Designing a nanobody against a bacterial HMA domain

The starting design was a 120-residue nanobody that lay across a helix and a neighboring strand of its target, an HMA domain-containing protein from the Bacteroidota/Chlorobiota group. All structures and binding effects here are model predictions, and experiments might show something different.

Target sequence: MKTLQFKTNINCGGCIKAVTPTLNQEAGVGNWQVDTTSPDKILTVTSDQLTAEQVVQAVEKAGFNIAAA

Starting nanobody: QVQLQESGGGLVQAGGSLRLSCAASGSIADAILVGWYRQAPGKQRELVAAISRRGFINYANSVKGRFTISRDNAANTVYLQMNSLKPEDTAVYYCNVLEEEDPFGPVQYWGQGTQVTVSS

Folding the sequences together gives this model.
Amino acid sequence: MKTLQFKTNINCGGCIKAVTPTLNQEAGVGNWQVDTTSPDKILTVTSDQLTAEQVVQAVEKAGFNIAAA
Amino acid sequence: QVQLQESGGGLVQAGGSLRLSCAASGSIADAILVGWYRQAPGKQRELVAAISRRGFINYANSVKGRFTISRDNAANTVYLQMNSLKPEDTAVYYCNVLEEEDPFGPVQYWGQGTQVTVSS
Repeated sequence: MKTLQFKTNINCGGCIKAVTPTLNQEAGVGNWQVDTTSPDKILTVTSDQLTAEQVVQAVEKAGFNIAAA
Repeated sequence: QVQLQESGGGLVQAGGSLRLSCAASGSIADAILVGWYRQAPGKQRELVAAISRRGFINYANSVKGRFTISRDNAANTVYLQMNSLKPEDTAVYYCNVLEEEDPFGPVQYWGQGTQVTVSS
């Protein structure tokens, strides 16, 4: 089980709603979260199967920006 | 393992320009993300700009319209063009490369940093 972390611009409840279908599909319900209370908006994903590349592509596909944490 | 070396920092007056370079000891063509971060004394390190393998670019709001990140995969080099510099841009600037390292997950590589000082 790997934990992947990234800085993002996912900064509000509406942004969470917008990214939820993609992240639920890619990572699975309950296997990801975004800390919107911090300035870095850290996305945390736990998975045995996902690569960092796949997470980056999923976030970009959902319309959000991502960088190394 | 990849070694990163930043260059191009220095002292510049407000409104001036600098171009930072980050030379990698190996290929960065397959890096998931490459980017520039900065840290001022007493502050947390913050993202300045990042570019993904697919070419998507993420800029900090404070630098949008003033800074441009680019990469030259053939030269294994990442650049940051900094225009319209302000005193609040004063910081040590670090290059970062994120690479996939199967099966262990991604690995970050950091440079030693280059000082940028913007005087009024």

Residues are numbered sequentially along each chain, without an antibody numbering scheme. On the target's helix, the binder's Ile32 rested against Ala52, Glu53 and Val56, while its Glu100 capped the helix's beginning. From CDR2, Ser52 hydrogen-bonded to the target's Glu60, Arg53 formed a salt bridge with Glu53, and Arg54 lay against Gln57. The binder's Leu33, Leu47 and Ala50 gathered around Ala67 on the target's strand, and its Tyr37 hydrogen-bonded to the backbone of Ala68. Each step was compared with the parent sequence, meaning the best design up to that point.

1. S52R, in CDR2, was predicted to impair binding severely. The original serine had hydrogen-bonded to the target's Glu60, whereas the arginine variant could not be placed reliably on the target. Arginine complements glutamate in charge, but it is far longer than serine and probably had no room here. The starting design remained the parent sequence.

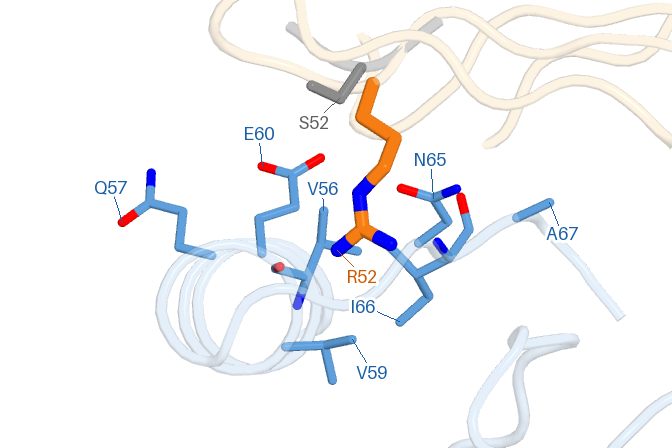
S52R laid onto the parent's pose near the target's Val56, Gln57 and Glu60, with the old side chain gray, the new one orange and target residues blue. Throughout, dashed lines are the polar contacts of just the one model drawn; some don't hold up in repeat predictions, and the text doesn't count them.

2. With I32M in CDR1 and I57L in CDR2, predicted binding was much weaker. Ile32 had covered the target's Ala52, Glu53 and Val56, while Ile57 only grazed Asn65. The variant had no dependable binding position. Both mutations removed a beta-branched side chain, which might have altered the loops, but their effects could not be separated. Neither was kept.

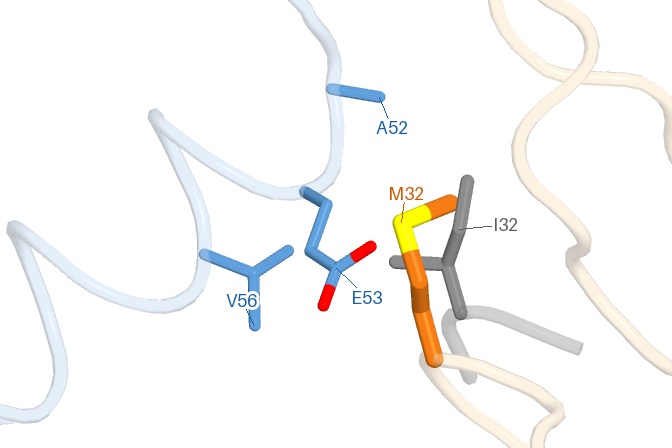
I32M beside the target's Ala52, Glu53 and Val56.

3. F56G, in CDR2, outperformed the parent sequence in silico. The phenylalanine had pressed against the target's Glu60, which the glycine scarcely reached, and the binder's Asn58 gained a contact with Ile66. A greasy ring is an indifferent partner for a carboxylate, so removing it may have freed Glu60 and let the loop settle toward the strand. F56G was carried forward.

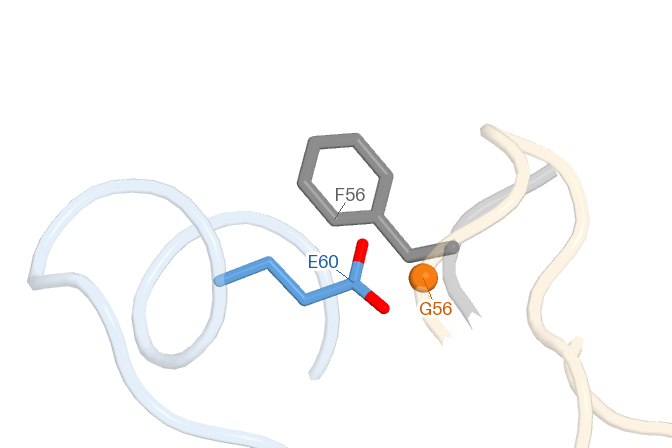
F56G next to the target's Glu60.

4. N96H, at the base of CDR3, was predicted to diminish binding. Both asparagine and histidine only brushed the target's Ala68, but contacts disappeared elsewhere: the binder's Leu33 left Val56, Tyr37 left Lys7, and Leu98 left Ala68. The bulkier ring may have nudged its neighbors out of position. Asn96 stayed.

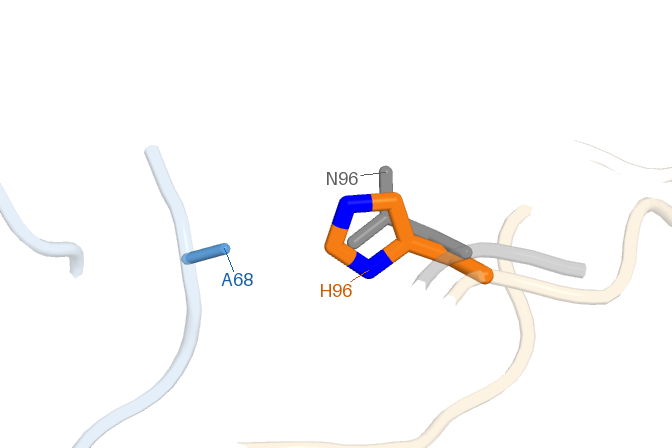
N96H near the target's Ala68.

5. E100T, in CDR3, underperformed in silico. Glu100 had lain against the target's Thr51 and Ala52 and hydrogen-bonded to the backbone of Ala52 and Glu53, whereas threonine made no lasting contact. The first turn of a helix exposes backbone NH groups and carries a partial positive charge, which suits a carboxylate. Threonine, short and neutral, presumably could not supply that cap, and it was discarded.

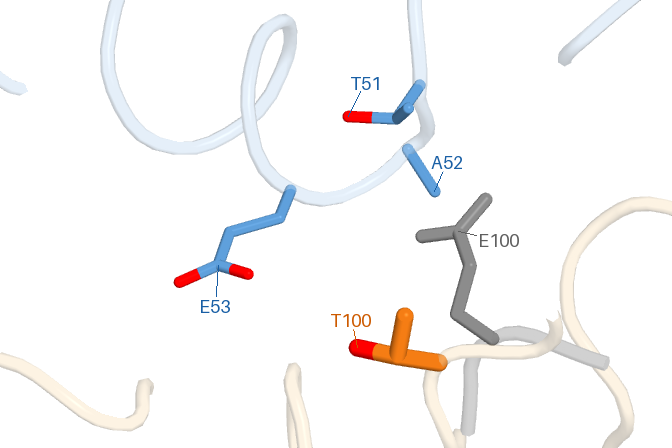
E100T with the target's Thr51, Ala52 and Glu53.

6. The G56D variant was predicted to bind more weakly. Where glycine had left space, aspartate brought a negative charge up against the target's Glu60. The binder's Tyr37, Asn58 and Leu98 also lost their respective contacts with Lys7, Ile66 and Ala68. Repulsion was a likely contributor, although phenylalanine had also done less well than glycine, so any side chain crowding Glu60 may have been a burden. Gly56 was retained.

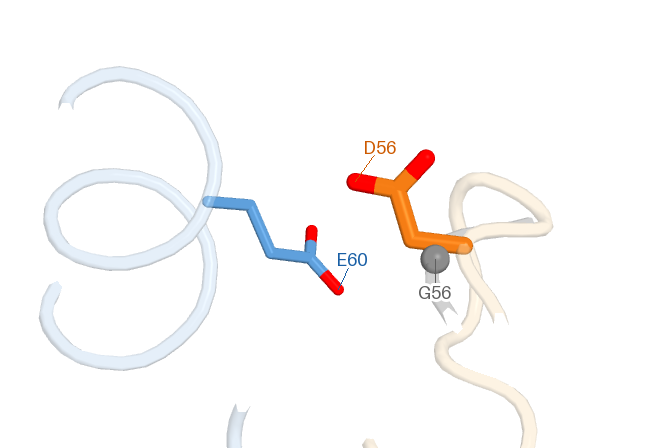
G56D beside the target's Glu60.

7. S52R, now tested with Gly56 in place, again underperformed by a wide margin in silico. Serine's hydrogen bond to the target's Glu60 gave way to an unresolved binding arrangement. Removing the nearby phenylalanine had apparently not made room for arginine, and the parent sequence stood.

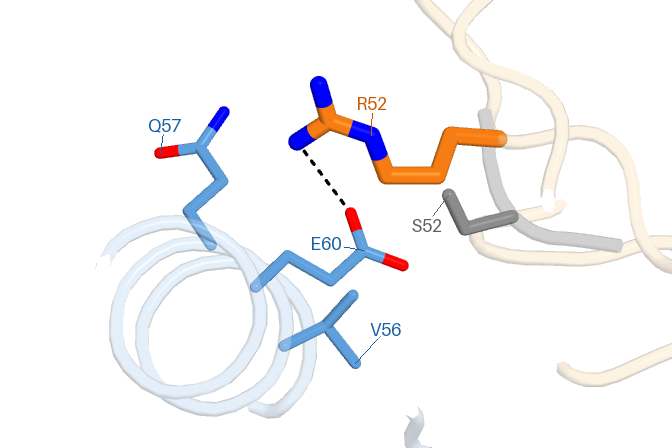
S52R with the target's Val56, Gln57 and Glu60.

8. Together, N58G in CDR2 and Q108N in CDR3 were predicted to impair binding. Asn58 had contacted the target's Asn65 and Ile66, but glycine only skimmed Asn65. Shortening Gln108 likewise left it with little hold on Ala68. The binder's Leu98 also lost Ala68, and its Glu100 lost the packing against Ala52 and the bond to Glu53's backbone. Withdrawing side chains from the strand may have loosened the whole fit, though neither mutation could be singled out. Both were dropped.

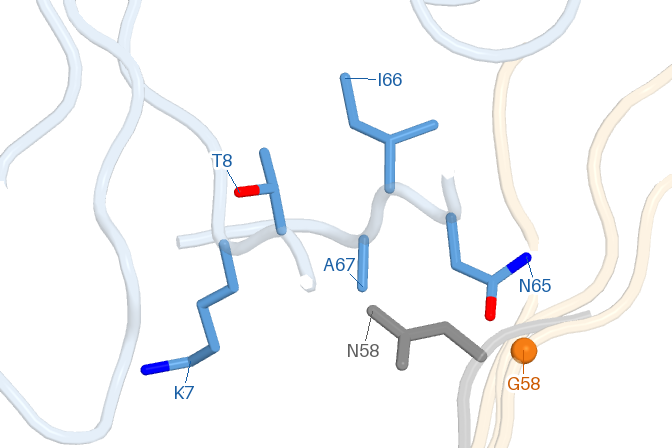
N58G near the target's Thr8, Asn65 and Ile66.

9. R53K and I57V, both in CDR2, left predicted binding about the same. Arg53 had only a marginal contact with the target's Glu53 in this parent, while lysine lay against it and formed a salt bridge. Val57 made a backbone hydrogen bond to Asn65, which isoleucine had merely grazed. Exposed salt bridges often gain little because both charges must shed water, which may partly explain the lack of benefit. The parent sequence was unchanged.

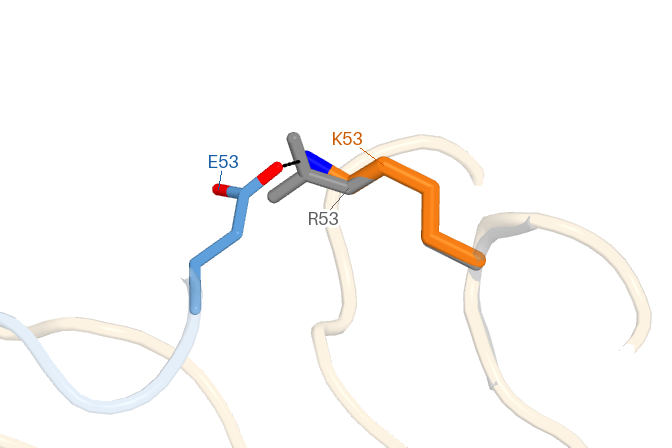
R53K beside the target's Glu53.

10. E99M, in CDR3, made no appreciable difference in silico. Neither glutamate nor methionine held a steady contact with the target. The neighboring Glu100 lost its packing against the target's Thr51 and Ala52 and its bond to Glu53's backbone, so the contacts did not explain the level result. The mutation was not adopted at this step.

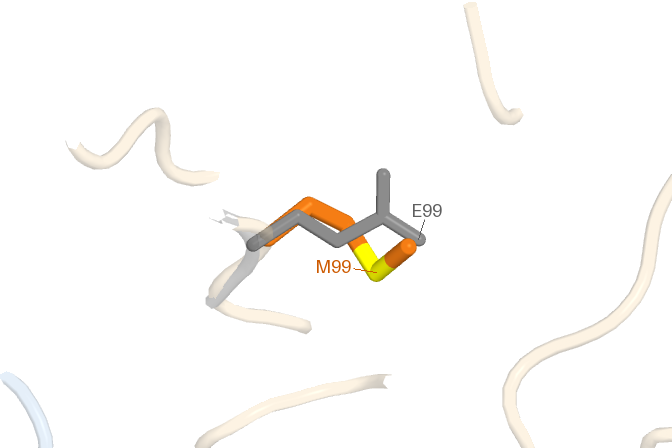
E99M, with no target residue close enough to be drawn.

11. Predicted binding was far weaker with L33Y in CDR1 and E100S in CDR3. Leu33 had nestled in a hydrophobic patch formed by the target's Phe6, Val56, Ile66, Ala67 and Ala68, and Glu100 had capped the helix. No credible complex emerged for the variant. Tyrosine may have overfilled the patch, and serine was probably too short to cap the helix, but their shares of the loss were unknown. Both were rejected.

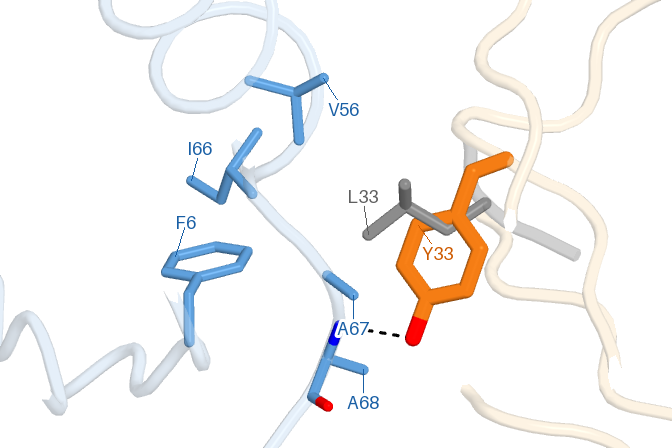
L33Y among the target's Phe6, Val56, Ile66, Ala67 and Ala68.

12. The CDR3 pair L98I and E100R was predicted to diminish binding sharply. Leu98 had touched the target's Ala68 and Glu100 had bonded to the helix backbone, but the variant's position on the target was uncertain. Arginine offers positive charge and hydrogen-bond donors where a helix's beginning favors acceptors. That mismatch was a plausible cause, although the reshaped side chain at position 98 could also have mattered. Neither mutation was retained.

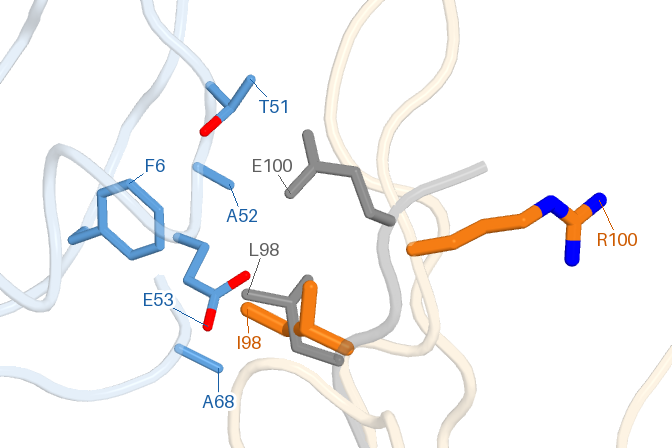
L98I and E100R with the target's Phe6, Thr51, Ala52, Glu53 and Ala68.

13. S52M was predicted to bind much more weakly. Methionine could not reproduce serine's hydrogen bond to the target's Glu60, and no trustworthy bound arrangement was found. Since a long neutral side chain fared as poorly as a long charged one, size and the loss of the hydroxyl seemed more important than charge. Ser52 stayed.

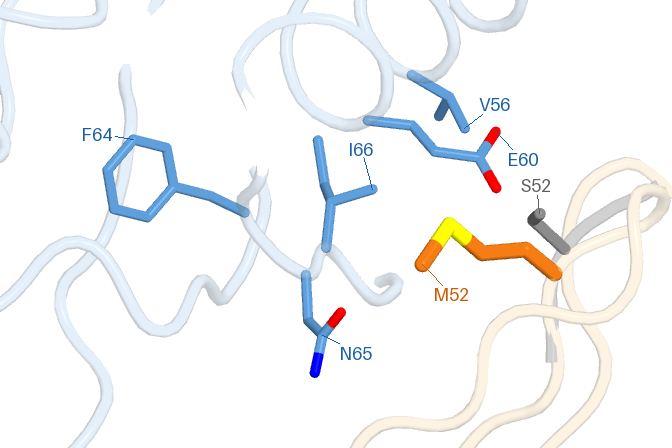
S52M near the target's Val56, Glu60 and Ile66.

14. Combining L33F in CDR1 with R53G in CDR2 underperformed greatly in silico. Leu33 had filled the hydrophobic patch between the target's helix and strand, whereas Arg53 had hardly reached Glu53. The variant could not be positioned with any certainty. As in step 11, an aromatic ring at position 33 may have been too large, but it was never tested alone, and glycine could also have loosened CDR2. The pair was set aside.

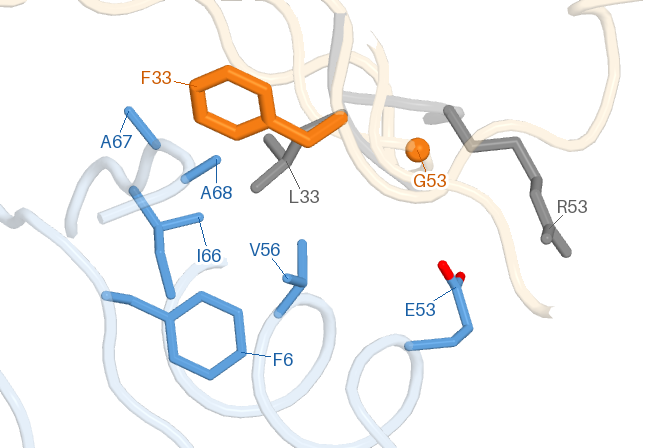
L33F and R53G laid onto the parent's pose near the target's Phe6, Glu53, Val56 and Ile66.

15. N58Y, in CDR2, was predicted to boost binding. Asparagine had reached the target's Asn65 and Ile66. Tyrosine kept those contacts, extended across Thr8, Asn9 and Ala67, and hydrogen-bonded to the backbone of Thr8. Its ring probably helped by covering more surface while its hydroxyl found a polar partner on the adjacent strand. N58Y joined F56G in the parent sequence.

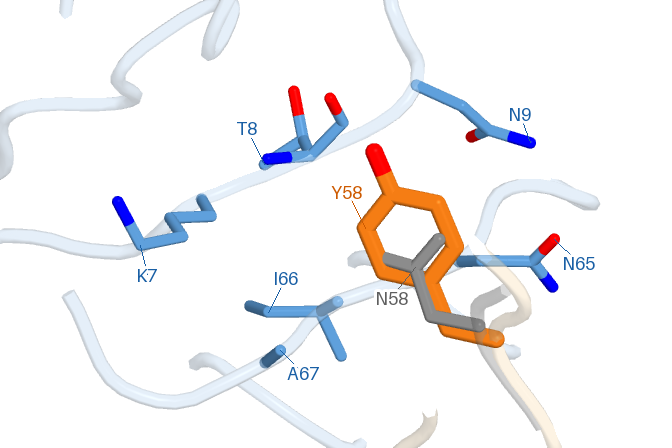
N58Y with the target's Thr8, Asn9, Asn65, Ile66 and Ala67.

16. With I32P in CDR1 and E99M in CDR3, predicted binding was stronger. Proline kept isoleucine's contacts with the target's Ala52 and Glu53 but gave up Val56, and position 99 still made no stable contact. The contacts alone did not explain the gain, though proline may have stiffened CDR1 in a useful shape. E99M had been neutral in step 10, which pointed toward proline, but I32P was not tested alone. Both mutations were carried forward.

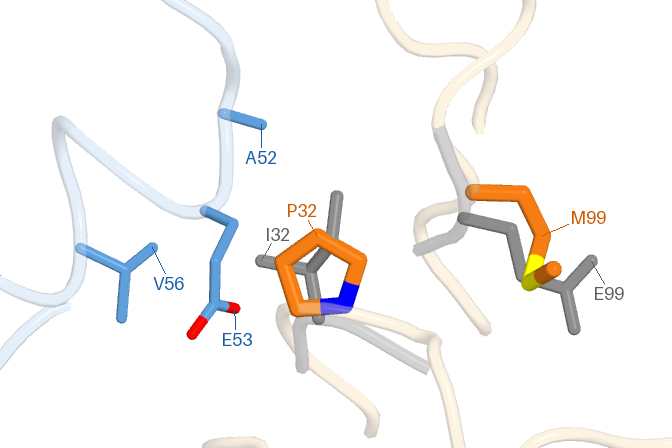
The step combining I32P and E99M, shown at the target's Ala52, Glu53 and Val56.

The best design overall carried I32P, F56G, N58Y and E99M. It far outperformed the starting design in silico, and its interface was predicted with confidence.

Final nanobody: QVQLQESGGGLVQAGGSLRLSCAASGSIADAPLVGWYRQAPGKQRELVAAISRRGGIYYANSVKGRFTISRDNAANTVYLQMNSLKPEDTAVYYCNVLMEEDPFGPVQYWGQGTQVTVSS

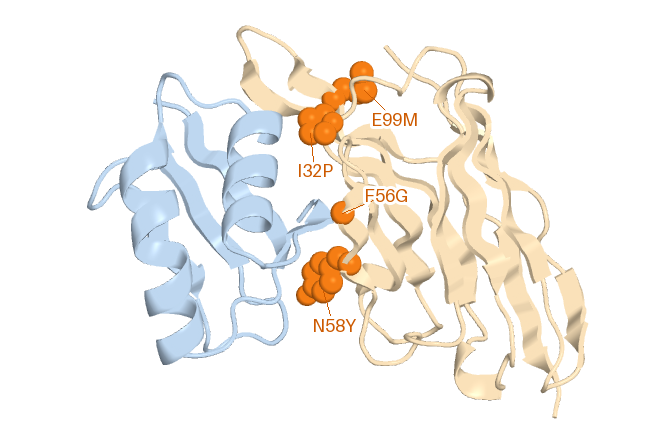
The final complex, with the target pale blue, the binder pale orange and the side chains that differ from the start shown as orange spheres.

The predictions favored a binder that held both the target's helix and the strand beside it. On the helix, they favored a small hydroxyl side chain at binder position 52 to bond with Glu60, and glutamate at 100 to cap the backbone at Ala52 and Glu53. Proline at 32 fitted against that same turn, and either arginine or lysine appeared acceptable at 53, facing Glu53. Between helix and strand, the best designs kept leucine at 33 in the hydrophobic patch. Along the strand, they retained Leu47 and Ala50 against the target's Ala67, and Tyr37 and Gln108 at its Ala68, while tyrosine was preferred at 58 for its reach to Thr8.

The predictions disfavored long side chains at binder position 52, histidine at 96, threonine at 100, and an aromatic or acidic residue at 56, where glycine left the target's Glu60 uncrowded. Aromatic rings at 33, serine or arginine at 100, and shorter side chains at 58 and 108 also looked unfavorable, although that evidence came only from paired mutations.